# A nanobody against a ThiS family protein

The nanobody covered a sheet face of a ThiS family protein from Planctomycetaceae. This surface combined exposed phenylalanine and leucine side chains, a strand with backbone groups available for pairing, and a glycine-rich C-terminal tail, with charged residues around the rim.

Target sequence: MPIHVELFGIPRQRAGVKELDVTAGDLQSLLLAIGRELPQLLDVCLDHDGRLKSGYLANINGRAFVTAAETPLTDGDNVLILSADAGG

Starting nanobody: EVQLVESGGGVVQPGGSLRLSCAASGFTLSNYWMYWYRQAAGIERELIAAIFDGNRTFYVDSVKGRFTISRDNSENTMYLQMNSLRAEDTGLYYCARSEARRYGRDYIYEVDSWGQGTLVTVSS

Predicted structure:
């Protein structure tokens, strides 16, 4: 099973889709794959090295917010990519 | 000792409203990332809303536009205002806290404290 990715905020707006499935073994590989599939996100919320830009977060399975590229992922994981917006 | 106590749950008709409270003790709530989770029967707890440093917030699609997370620093209390409630909103609602934990040169924010939950039932 792939990783299920849900996009929120600016990532969703720029991507034009709210979700996608991607095969990846860690966060860096996931973000690189997202950048290939949705290049409109490059230099917005993703850099070209498979990292999130400042102001963007990844959440794994609803339990942990992470930024580390080497964070392991397992098939069937659900990853949220979001911008934390002001004004709540 | 860190404690989180939820209240405000109850039975409400579809379309109705409830306001949940999460009273915190043993720490200053405004210094932490705080969350609301819900758990319907037979499924895992799911994150539904977060409040980060400042007034930055996040909501999942199923609640965005209907629920509002907020906090009152003078009362050391977080709230969830729930409007336009639907049957699928029925479940146990938990507040939760996370603190930054070093992970190499980065940080990870895992939930480290949970409340006991407050039950919300939306039924006709």
């Amino acid at each position: 099973m792939p990783i299920h990715v849900e996009l929120f905020g600016i990532p969703r707006q720029r991507a034009g889709v709210k979700e996608l499935d991607v095969t990846a073994g860690d966060l860096q590989s996931l973000l690189l794959a997202i950048g290939r599939e949705l290049p409109q996100l490059l230099d917005v919320c993703l850099d070209h090295d498979g990292r999130l830009k400042s102001g963007y977060l990844a959440n794994i399975n609803g339990r942990a917010f992470v930024t580390a590229a080497e964070t392991p992922l397992t098939d069937g994981d659900n990853v949220l990519i979001l911008s934390a917006d002001a004004g709540g | 000792e860190v404690q989180l106590v939820e209240s405000g749950g109850g039975v409400v008709q579809p379309g109705g409203s409830l306001r949940l409270s999460c009273a915190a003790s043993g720490f200053t709530l405004s210094n932490y990332w705080m969350y609301w989770y819900r758990q319907a029967a037979g499924i895992e707890r799911e994150l539904i809303a977060a409040i980060f440093d400042g007034n930055r917030t996040f909501y999942v699609d199923s609640v965005k536009g209907r629920f509002t997370i907020s906090r009152d620093n003078s009362e050391n209390t977080m709230y969830l205002q729930m409007n336009s409630l639907r049957a699928e909103d029925t479940g146990l609602y938990y507040c939760a806290r996370s603190e930054a934990r070093r992970y190499g040169r980065d940080y990870i924010y895992e939930v480290d404290s949970w409340g006991q939950g407050t039950l919300v039932t939306v039924s006709s």

All structures and binding outcomes described here came from a structure prediction model, and none was measured. Residues are numbered sequentially along each chain, not by an antibody scheme. In each round a script mutated the current lead, which at first was the starting nanobody.

## The aromatic face around target Phe65

Round 1 tested Y35I/N55L. Binder Tyr35, in CDR1, lay against target Phe65, while Asn55, in CDR2, made a backbone hydrogen bond with target Gly87. The pair was predicted to be strongly deleterious. The variant could not be placed reliably on the target. Replacing an aromatic ring with a shorter, branched side chain may have left Phe65 poorly covered, although the two mutations were not separated.

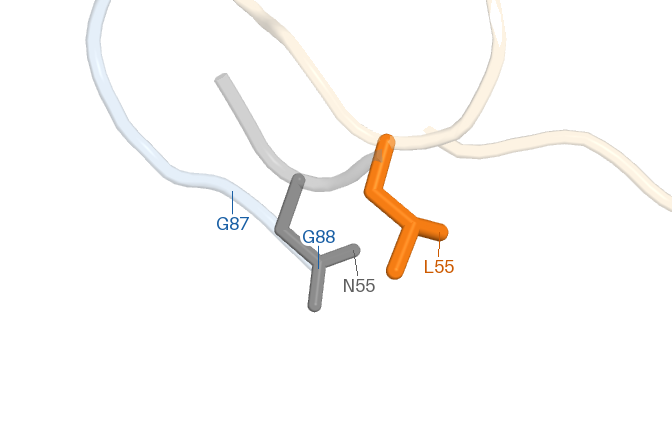
N55L beside target Gly87 and Gly88, with the old side chain in gray, the new one in orange and target residues in blue. Dashes in these pictures mark polar contacts in a single prediction; a bond that most other predictions lack is treated as absent in the text.

In round 2, Y35L/Y109F changed two binder tyrosines that rested on target Phe65. Tyr109, in CDR3, also paired with that residue's backbone. The changes were expected to hurt badly. No trustworthy complex emerged, so loss of the ring at position 35 was only a possible cause.

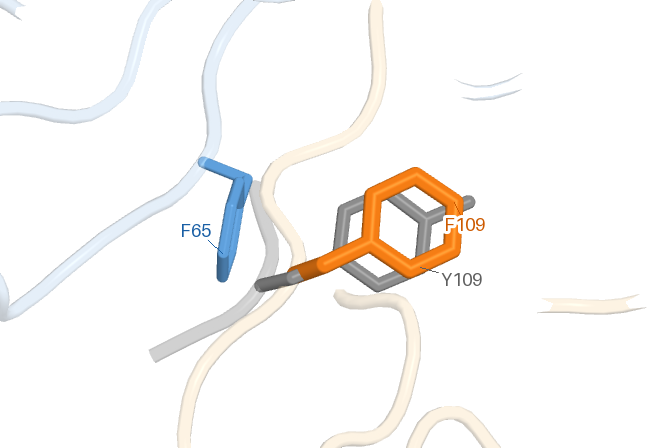
Y109F next to target Phe65.

Round 3 introduced W33M/D106P. Trp33 of CDR1 covered target Leu57 and Phe65, and Asp106 of CDR3 formed a salt bridge with target Arg51 and touched Ala68. The predicted effect was highly deleterious, and the binding mode became uncertain. Methionine lacks the broad indole surface, while proline removes the charge and constrains the loop, so either could have been responsible.

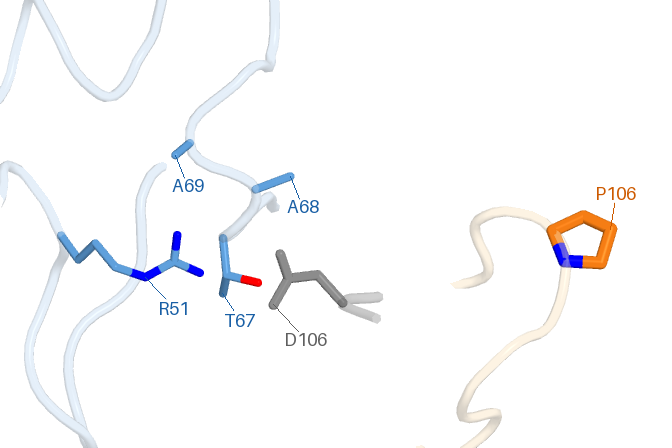
D106P laid onto the earlier design's pose, with target Arg51, Thr67, Ala68 and Ala69.

Round 4 combined L29I/Y109H. Leu29 of CDR1 had no lasting target contact, whereas binder Tyr109 met target Phe65 through both backbone pairing and packing. The combination was predicted to be beneficial and became the current lead. Ile29 stayed off the target, and His109 kept the backbone bond without the packing. Binder Arg56 also lost contact with target Asp85. These contacts did not explain the gain, and neither mutation could be credited alone.

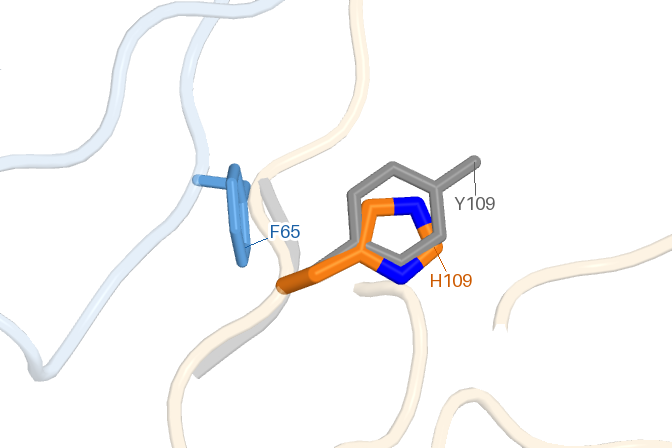
Y109H next to target Phe65.

Round 5 made the single mutation Y35A, removing the CDR1 ring that lay against target Phe65. It was expected to hurt severely. Ala35 no longer reached the target. Elsewhere, binder Phe58 lost target Leu80, binder Leu47 met Phe65, and binder Tyr103 shifted from target Ala68 to Glu70 and Thr71. This isolated change suggested that Tyr35 both covered Phe65 and helped seat the surrounding interface.

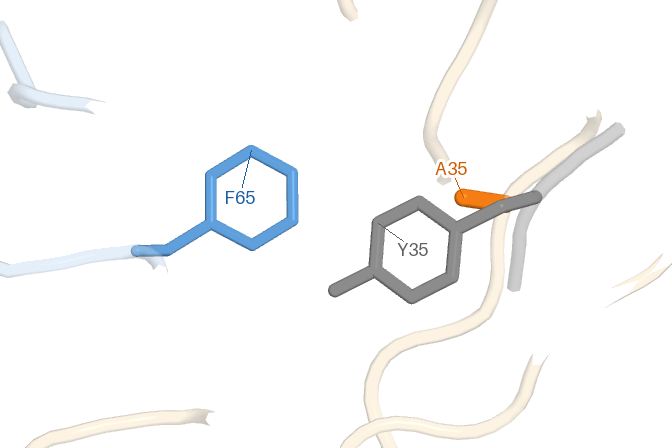
Y35A next to target Phe65.

## The backbone pairings of CDR2 and CDR3

Round 6 tested T57F/V111Q. Thr57 of CDR2 paired its backbone with target Asp85, and Val111 of CDR3 did the same with target Arg63. The mutations were predicted to be strongly deleterious. Phe57 kept its bond and added contact with target Ala86 and Gly87, while Gln111 lay along Arg63 and hydrogen-bonded to its backbone. The contacts offered no clear cause, though threonine and valine favor extended backbones and may have supported these pairings better.

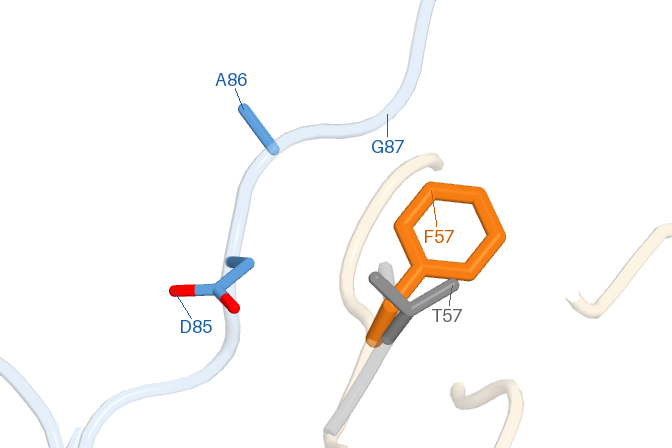
T57F beside target Asp85, Ala86 and Gly87.

In round 7, D53S/H109Y altered Asp53 of CDR2, which had no stable target contact, and binder His109, which paired with the backbone of target Phe65. This was expected to hurt greatly. Ser53 remained out of contact and Tyr109 kept the pairing, while binder Leu47 reached Phe65 and binder Arg56 reached target Asp85 and Ala86. Nothing in these contacts accounted for so large a loss.

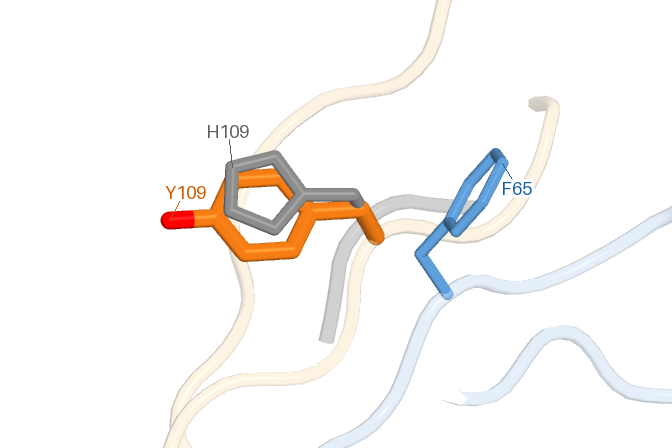
H109Y next to target Phe65.

Round 8 brought Y35W/V111Q, at the binder tyrosine touching target Phe65 and the valine paired with target Arg63. The prediction was strongly deleterious, with no dependable placement of the nanobody. Tryptophan may have been too bulky for the space tyrosine filled, but Gln111 could also have contributed.

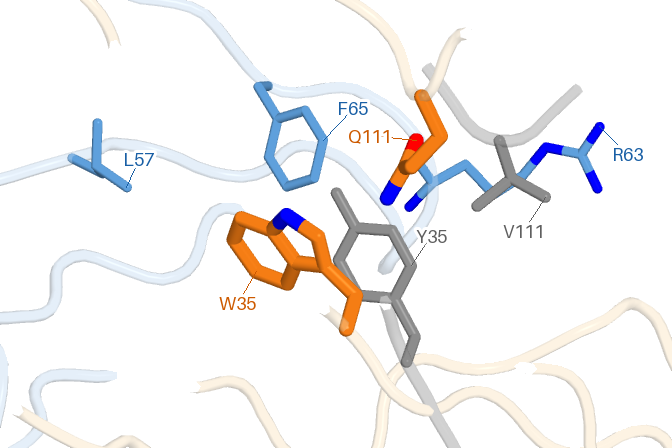
Y35W/V111Q with target Leu57, Arg63 and Phe65.

Round 9 tried Y35L/V111Q at the same contacts with target Phe65 and Arg63. It was predicted to be deleterious. Leu35 still touched Phe65, as binder His109 now did, and Gln111 rested on Arg63 and bonded to its backbone. Binder Asp106, however, lost its hydrogen bond to target Thr67. Leucine seemed at best a partial substitute for the ring, given that it had also appeared in the unresolved complex of round 2.

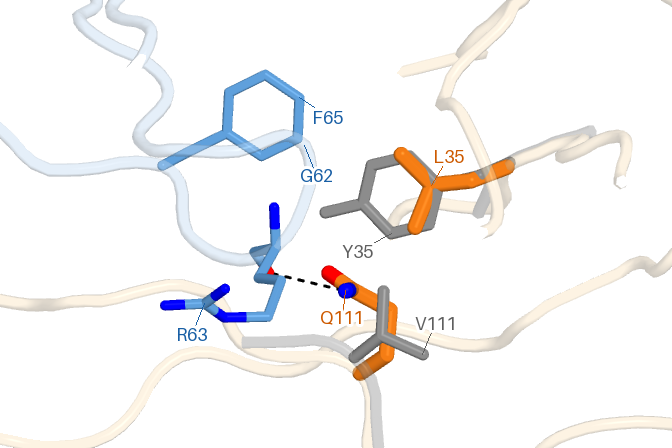
Y35L/V111Q with target Gly62, Arg63 and Phe65.

## CDR2 and the target's C-terminal tail

Round 10 combined N55D/H109Y. In the current lead, Asn55 only grazed target Asp85, Gly87 and Gly88, and His109 paired with the backbone of target Phe65. The combination was expected to hurt. Asp55 held no lasting contact, while Tyr109 kept the pairing and leaned against Phe65 again. Together with round 7, this hinted that histidine suited position 109 better, although neither round isolated it.

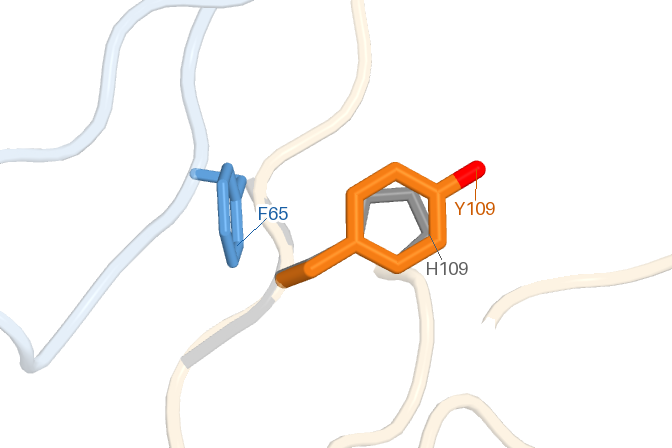
H109Y beside target Phe65.

Round 11 tested R56G/A100S. Arg56 of CDR2 lay against target Ala84, and Ala100 of CDR3 had no consistent partner. The pair was predicted to be deleterious. Gly56 traded the Ala84 contact for a backbone bond with target Asp85, binder Lys64 lost its salt bridge to Asp85, and Ser100 stayed clear of the target. Glycine may have loosened CDR2 while removing a positive charge near that acidic residue.

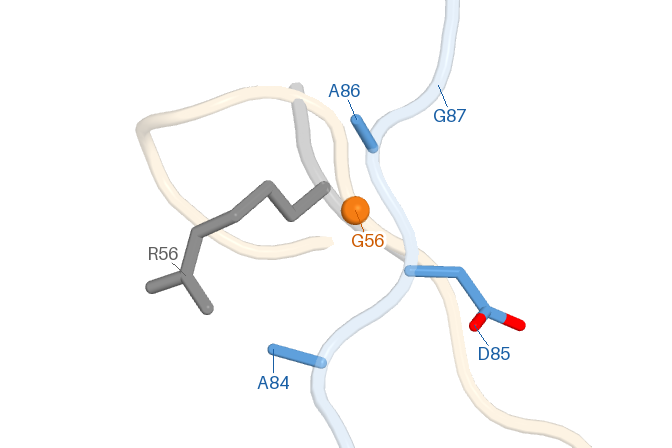
R56G beside target Ala84, Asp85, Ala86 and Gly87.

In round 12, T57H/V111Y replaced the binder residues whose backbones paired with target Asp85 and Arg63. It was expected to hurt severely, and the complex could not be modelled with confidence. As in round 6, both beta-branched residues had been exchanged for larger ones, which may have disturbed one or both pairings.

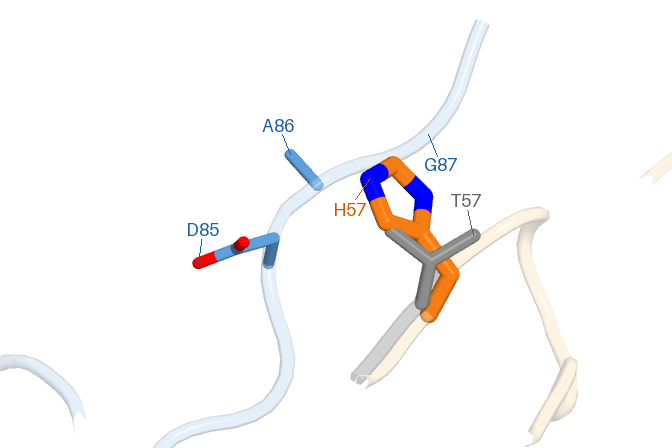
T57H beside target Asp85, Ala86 and Gly87.

## The loops at the rim of the site

Round 13 introduced N55D/Y107S. Binder Asn55 brushed the target's tail, and Tyr107 of CDR3 made only glancing contact with target Phe65, Val66 and Thr67. The pair was predicted to be beneficial and was carried into the current lead. Asp55 formed a backbone bond with target Gly88. The backbone of Ser107 bonded to both the backbone and side chain of Thr67, although binder Asp106 no longer rested against that residue. A small side chain may have let the loop settle closer, but Asp55 could have shared the credit.

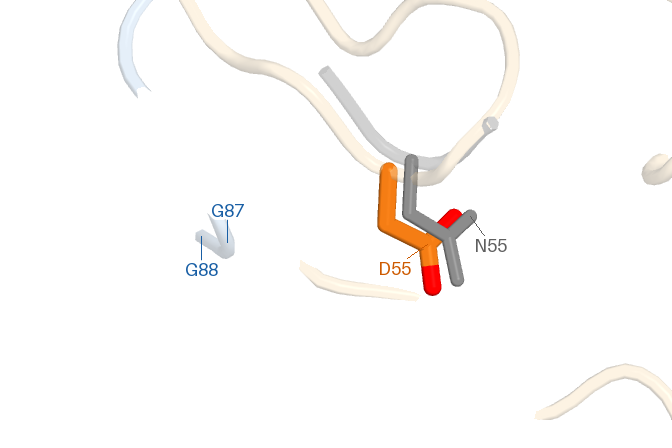
N55D beside target Gly87 and Gly88.

Round 14 made R101Q alone, at a CDR3 arginine with no persistent target contact. It was expected to help, and the variant became the current lead. Gln101 also stayed off the target, so direct contacts gave no explanation. Removing a positive charge might have eased longer-range repulsion from target arginines or changed the loop's preferred shape.

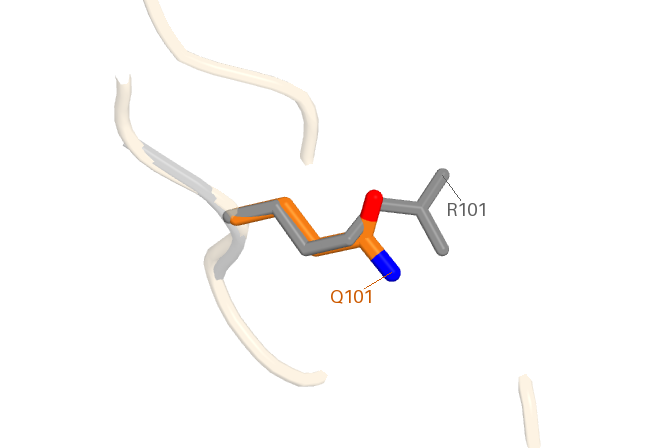
R101Q, with no target residue close enough to be drawn.

Round 15 tested S107Y/H109Y, putting tyrosines back at the CDR3 positions bonded to target Thr67 and Phe65. The change was predicted to be strongly deleterious. Both backbone pairings survived and Tyr109 leaned on Phe65, but position 107 lost its bond to the Thr67 side chain, and binder Arg45 lost its bond to target Arg63. The smaller polar residues apparently allowed a hydrogen-bonding geometry that added packing could not replace.

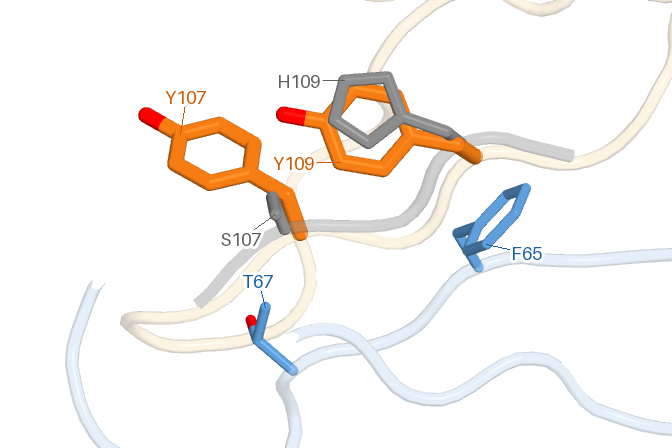
S107Y/H109Y with target Phe65 and Thr67.

Round 16 combined Y35V/R56H, at binder residues resting on target Phe65 and Ala84, respectively. It was expected to hurt badly. No reliable arrangement of the two proteins was found. Valine was probably too short to stand in for tyrosine, though the loss of Arg56 may have added to the damage.

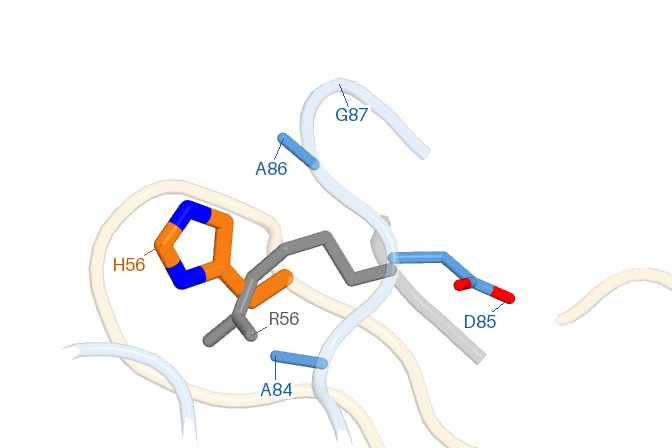
R56H beside target Ala84, Asp85, Ala86 and Gly87.

## The whole interface

The best design was the lead from round 14, carrying L29I/N55D/R101Q/Y107S/Y109H. It was predicted to be far better than the starting nanobody, and its interface was modelled with confidence.

Final nanobody: EVQLVESGGGVVQPGGSLRLSCAASGFTISNYWMYWYRQAAGIERELIAAIFDGDRTFYVDSVKGRFTISRDNSENTMYLQMNSLRAEDTGLYYCARSEAQRYGRDSIHEVDSWGQGTLVTVSS

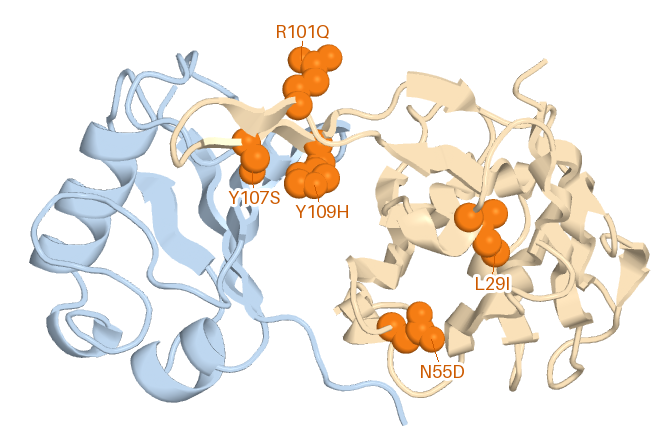
The final complex, with the target in pale blue, the binder in pale orange and side chains that differ from the start as orange spheres.

The predictions favored aromatic cover for the target's hydrophobic face. Binder Trp33, Tyr35 and Phe52 surrounded target Phe65, and binder Phe58 covered target Phe8, Leu80 and Leu82. Tyr35 had the firmest support, since every variant that replaced it fared worse, although only alanine was tested alone.

Around this core, they favored backbone pairing of binder Ser107, His109 and Val111 with target Thr67, Phe65 and Arg63, and of binder Thr57 with target Asp85. The preferred side chains, inferred from paired mutations, were polar and smaller than tyrosine at 107 and 109, and compact and beta-branched at 57 and 111. At the rim, binder Asp61, Lys64 and Asp106 formed salt bridges with target Arg12, Asp85 and Arg51, respectively. Binder Arg56 was retained against target Ala84, and neutral glutamine was preferred to arginine at binder position 101.

The predictions argued against trimming the aromatic core, enlarging the backbone-paired residues, or treating extra contacts alone as a sign of a better binder.